# Antibody mutations against ribosomal protein uL29

Our target is large ribosomal subunit protein uL29 from Chloroflexota.

Target sequence: MAGNMSEIRRMTDDEIRKAIDDAKRELFNLRFQWSSGQLEDSTRMRKIRKNIARYLTVLRERELAAAVVQEESNAE

Starting antibody Fv, numbered sequentially along each chain: VH: QVQLKESGPGLVAPSQSLSITCTVSGLSLRRYILNWVRQPPGKGLEWLGMIDGKGETTYNSTLKSRLSISKDNSKSQIFLKMNSLQTIDDARYYCVRNDPFGDTFDYWGQGTLVTVSA VL: QAVVTQESALTTSPGETVTLTCRSSTGAVTAANFPNWVQEKPDHLFTGLIGAMGSRAPGVPARFSGSLIGDKAALTITGAQTEDEAIYFCALDYNDLWVFGGGTKLTVL

Every structure and outcome here is a model's prediction, plausible but never measured.

## CDR-H3 and its neighbours

We begin with three mutations. Heavy-chain D52Y replaces a residue touching target T43, heavy-chain F101L removes a ring lying against target R31, W34 and M45, and light-chain T30A sits at target T57. If we introduce all three, predicted binding stays about the same, so the starting design remains our baseline. Leucine and alanine keep those partners, which may explain the tie, while tyrosine only grazes the target.

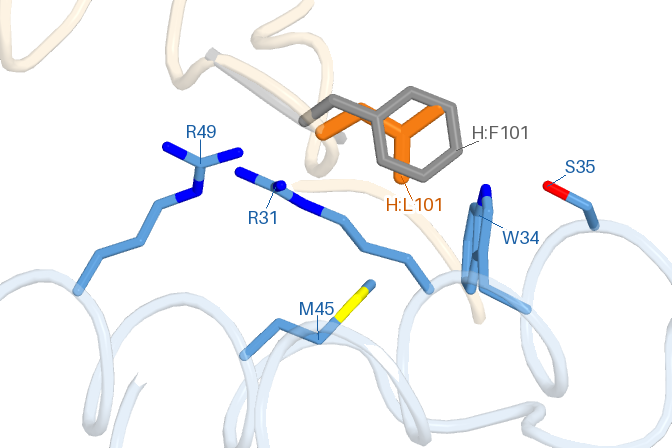
Heavy-chain F101L, old side chain gray and new orange, with target R31, W34 and M45 in blue. Only one of the repeated predictions is pictured each time, with dashes for its possible hydrogen bonds; the description keeps to bonds found in a majority of the models.

Now take that same ring and try heavy-chain F101N alone. Predicted binding verdict: worsened. Asparagine keeps the backbone hydrogen bonds to target R31 and R49 but loses the packing, suggesting that this spot needs nonpolar bulk.

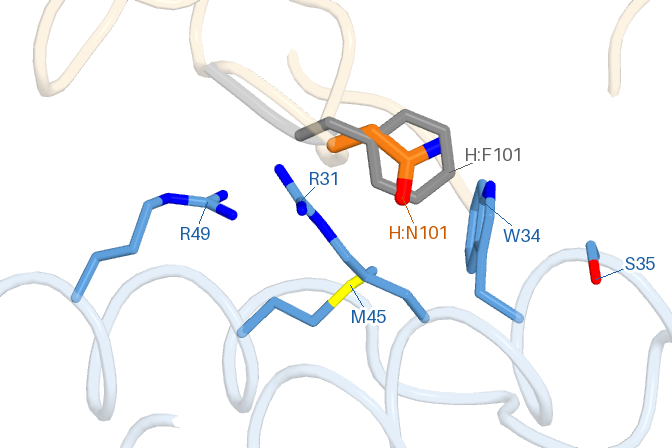
Heavy-chain F101N beside target R31, W34, M45 and R49.

Next door, heavy-chain P100L replaces a proline that rests on target W34 and hydrogen-bonds through its backbone to target R49. We flag this candidate as probably far looser than the baseline in the model. It finds no reliable placement, so contacts cannot tell us why.

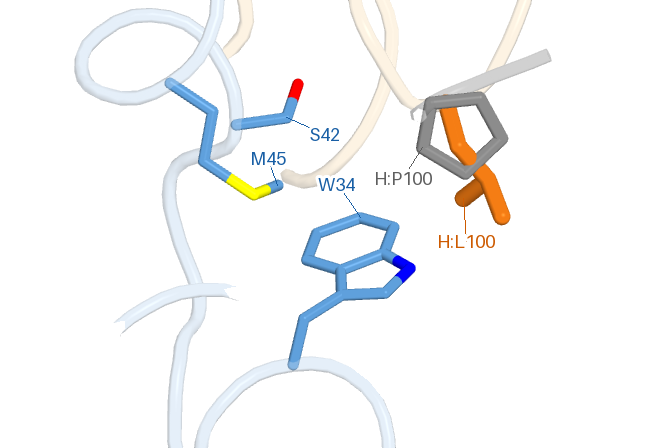
Heavy-chain P100L with target W34, S42 and M45.

Suppose we combine heavy-chain P100L with heavy-chain R30K and light-chain A32V. The old arginine brushes target E40, and the alanine brushes target A53 and T57. If these go in together, predicted binding improves, and all three join the baseline. Leucine contacts target W34 and M45, while valine meets target A53 and R54 and makes a backbone hydrogen bond to T57. Since leucine alone fared badly, context evidently matters, though we cannot credit any single mutation.

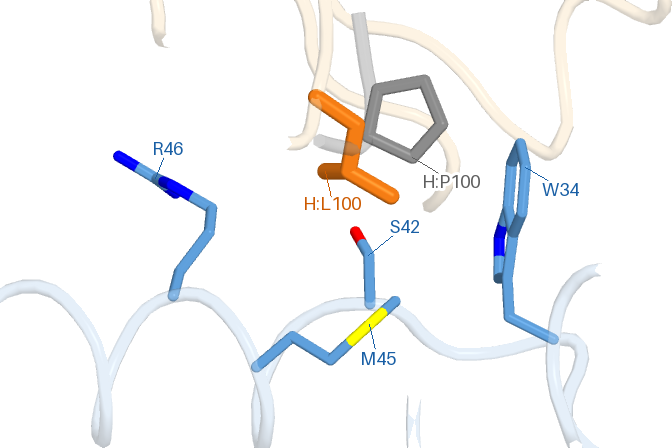
Heavy-chain P100L with target W34, S42, M45 and R46.

From there we try heavy-chain L100F and F101M, both at residues covering target W34 and M45, plus light-chain A28S, at a faint contact with target L64. Computed binding verdict: worsened. Phenylalanine preserves the packing at heavy-chain position 100, but methionine holds only target R31. Its loss of W34 and M45 is a plausible cause.

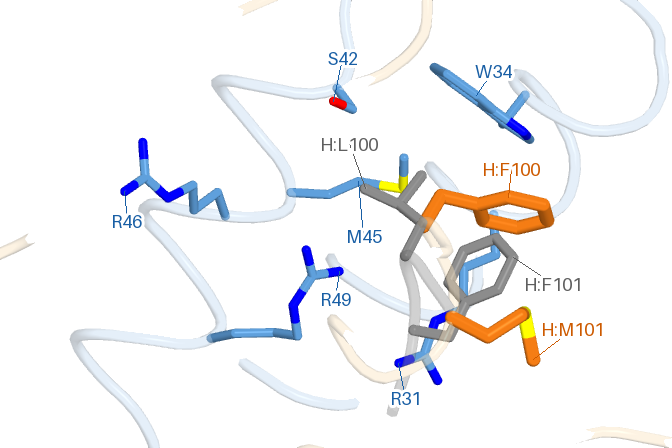
Heavy-chain L100F and F101M with target R31, W34 and M45.

## The flanking loops

Over on the light chain, we try T30S, V32Y and M53W. Threonine hydrogen-bonds to target T57, valine touches target A53 and R54, and methionine lies against target I52 and L56. We flag this set as predicted to bind far more loosely. Tryptophan reaches target K24 and L27, but the antibody shifts, losing its hydrogen bonds to T57 and the salt bridge from heavy-chain K54 to target D41. Perhaps the larger rings push it out of position.

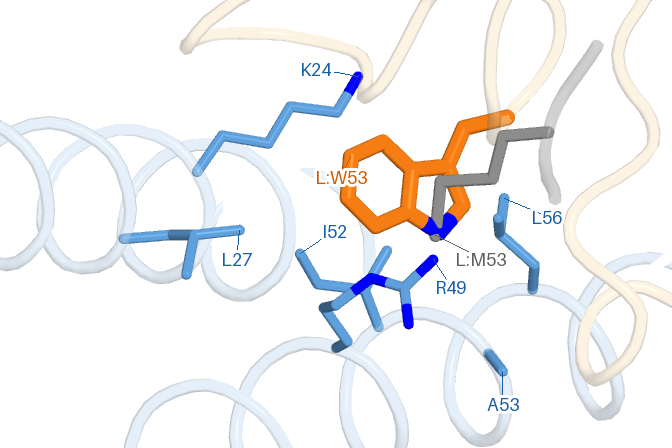
Light-chain M53W with target K24, L27, I52 and L56.

In CDR-H1, heavy-chain R31Y replaces an arginine that leans on target W34 and hydrogen-bonds to its backbone. If we make this mutation, modelled binding improves, and we carry it forward. Tyrosine spans target W34, L39 and S42, adding a backbone hydrogen bond to S42. A broad ring probably suits this partly nonpolar patch better than a charged chain.

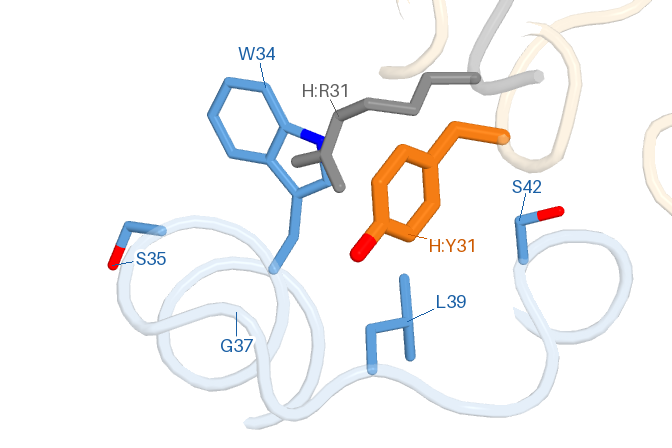
Heavy-chain R31Y with target W34, L39 and S42.

Next come heavy-chain N98Q and F105L, at positions with no lasting target contact, and light-chain M53L, where methionine now touches target R49, I52 and L56. Predicted binding verdict: improved, making this our baseline. Light-chain L53 trades target L56 for A53. Heavy-chain Q98 grazes target R46, heavy-chain D103 settles against that arginine, and heavy-chain L105 stays out of contact. The gain could reflect subtle loop reshaping, but we cannot separate the contributions.

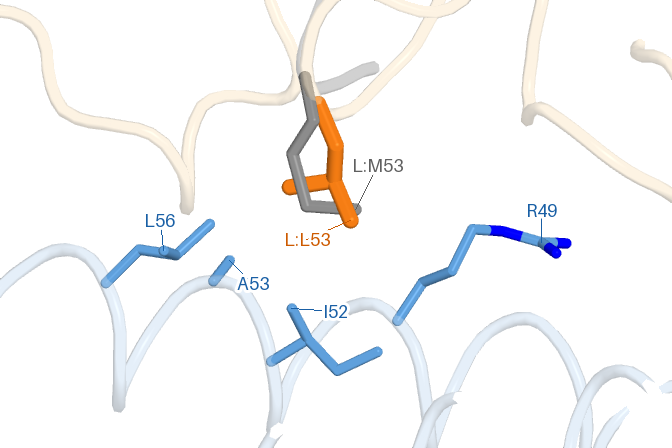
Light-chain M53L with target R49, I52, A53 and L56.

## Around target W34, R46 and R49

Consider heavy-chain Y32W, F101Y and G102T. The old tyrosine skims target W34, phenylalanine covers target R31, W34 and M45, and glycine skims target R49. We flag the trio as probably far looser in the model. The new rings actually add contacts, including target L27, while light-chain contacts with target K50, I52 and R60 give way to others. These exchanges do not clearly explain so large a drop.

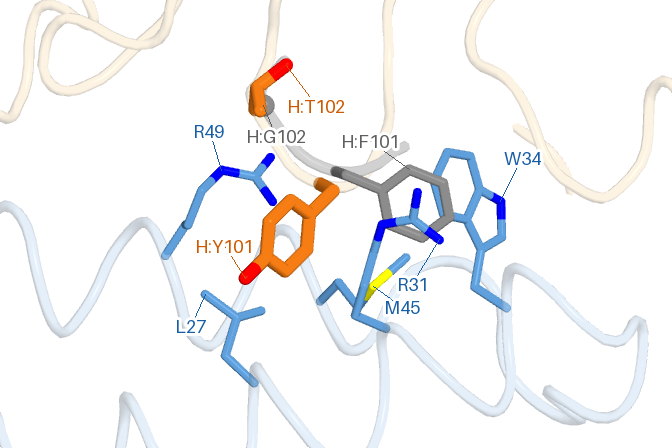
Heavy-chain F101Y and G102T with target L27, R31, W34 and R49.

Light-chain D96E lengthens an acid that forms a salt bridge with target R46. If we introduce it, predicted binding hardly moves, and we keep aspartate. Glutamate retains the bridge and adds some packing, so charge seems to matter more than reach.

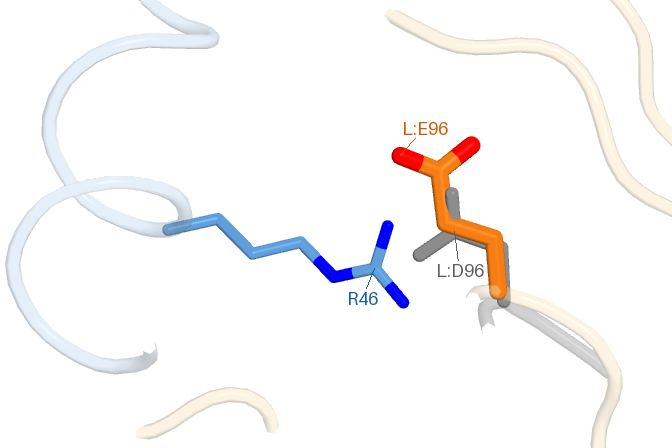
Light-chain D96E with target R46.

Heavy-chain Q98W puts a large ring where glutamine grazes target R46. Computed binding verdict: greatly worsened. Tryptophan makes no firmer contact, and light-chain D93 loses its salt bridge to target K50. The bulk may disturb the neighbouring loops.

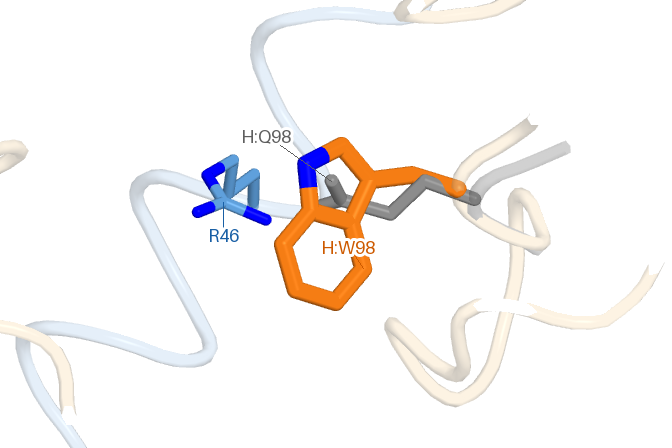
Heavy-chain Q98W with target R46.

Heavy-chain G102N adds a side chain where glycine just reaches target R49. We flag it as probably indistinguishable in predicted binding, and the baseline stands. Asparagine also touches R49 only lightly, apparently fitting without contributing much.

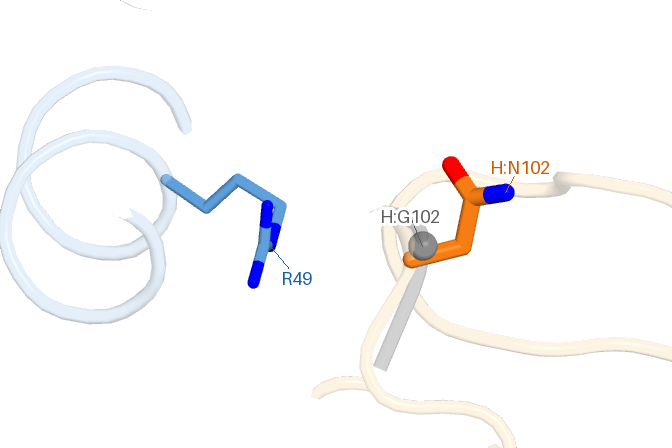
Heavy-chain G102N with target R49.

What about heavy-chain Y32W alone, at the edge of target W34? If only this goes in, expected binding stays about the same, so we keep tyrosine. Tryptophan makes fuller contact with W34, to no clear benefit. The earlier trio's drop therefore probably involves heavy-chain F101Y, G102T or an interaction among the mutations.

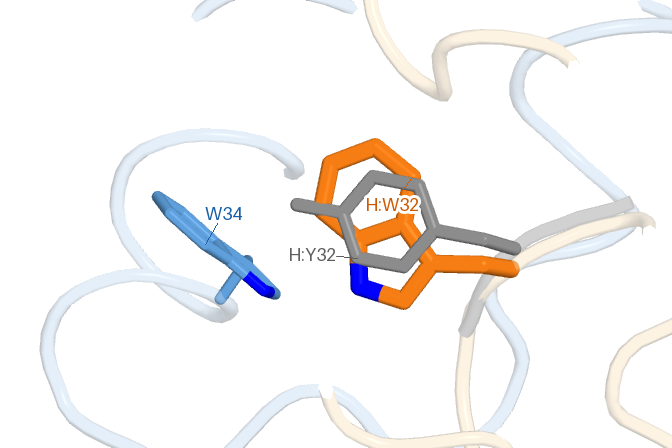
Heavy-chain Y32W with target W34.

## Across both chains

Now we combine heavy-chain I33T and G53R, at residues brushing target R46 and S42 respectively, with light-chain F34Y, whose original ring lies along target R49 and K50. Predicted binding verdict: greatly worsened. Threonine loses touch, arginine approaches the positive target R46, and tyrosine contacts target A53 instead. Charge repulsion and lost packing could both contribute.

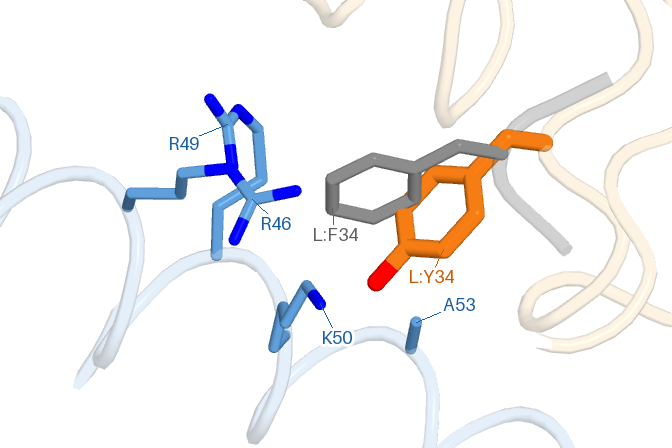
Light-chain F34Y with target R49, K50 and A53.

Another candidate replaces that ring through light-chain F34M, alongside light-chain D93P and heavy-chain D99Y. The light-chain aspartate bridges to target R46 and K50, while the heavy-chain one skims target R49. We flag this as probably far looser in the model. No dependable binding arrangement emerges, though removing two acids opposite a positive surface is a reasonable suspect.

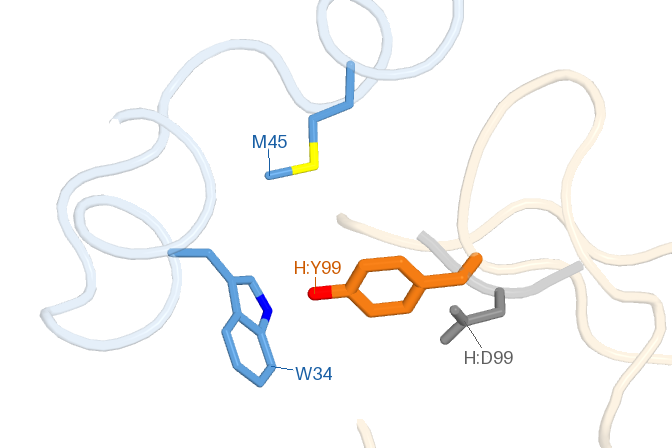
Heavy-chain D99Y, laid onto the earlier design's pose, with target W34 and M45.

Light-chain F34L changes only the ring against target R49 and K50. If we introduce it, predicted binding weakens sharply. Leucine merely grazes K50 and loses R49. Being nonpolar seems insufficient here: phenylalanine's flat face probably fits these long, positive side chains better.

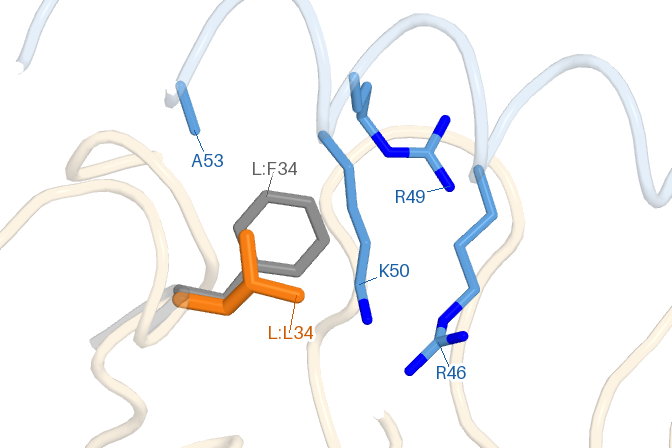
Light-chain F34L with target R49, K50 and A53.

Heavy-chain Y31R, L100R and F101I all change residues surrounding target W34, which between them also cover target L39, S42 and M45. Computed binding verdict: greatly worsened. Heavy-chain R31 gives up target L39 and S42, neither new CDR-H3 residue holds target M45, and heavy-chain R100 sits near target R46 and R49. Lost packing and repulsion probably add up.

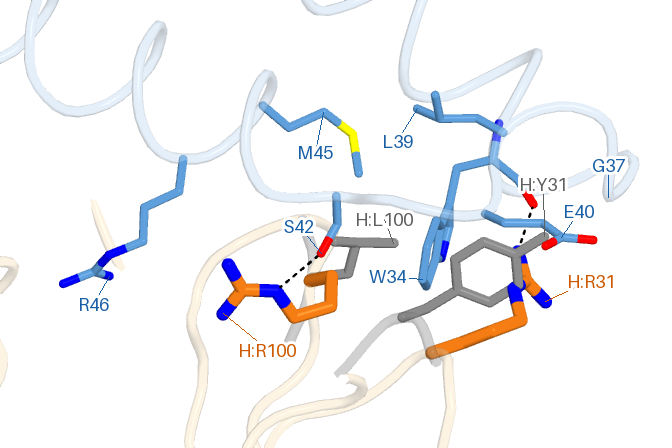
Heavy-chain L100R and Y31R with target W34, L39, M45 and R46.

## The whole interface

Our best design carries heavy-chain R30K, R31Y, N98Q, P100L and F105L, with light-chain A32V and M53L. It is predicted to bind far better than the starting antibody.

Its sequence: VH: QVQLKESGPGLVAPSQSLSITCTVSGLSLKYYILNWVRQPPGKGLEWLGMIDGKGETTYNSTLKSRLSISKDNSKSQIFLKMNSLQTIDDARYYCVRQDLFGDTLDYWGQGTLVTVSA VL: QAVVTQESALTTSPGETVTLTCRSSTGAVTAVNFPNWVQEKPDHLFTGLIGALGSRAPGVPARFSGSLIGDKAALTITGAQTEDEAIYFCALDYNDLWVFGGGTKLTVL

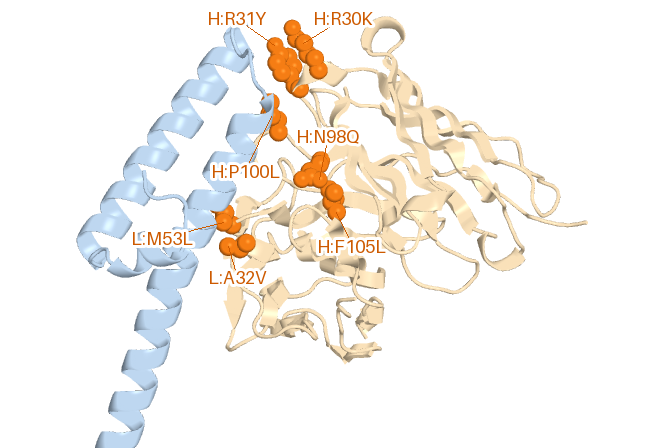
The final complex, with target pale blue, binder pale orange and side chains that differ from the start as orange spheres.

So what does this target want? Around target W34, L39 and M45, the predictions favor aromatic and nonpolar cover from heavy-chain Y31, L100 and F101, although that leucine succeeds only alongside other mutations.

Facing target R46, R49 and K50, they favor acids at heavy-chain D103 and light-chain D93 and D96, with phenylalanine at light-chain position 34. Near target A53, they favor designs with modest nonpolar side chains, such as light-chain V32 and L53.

The predictions argue against a small polar residue at heavy-chain 101, a bulky ring at heavy-chain 98, and losing the ring of light-chain F34. More tentatively, since those mutations came in groups, they discourage added positive charge near target R46 and large rings at light-chain 32 and 53.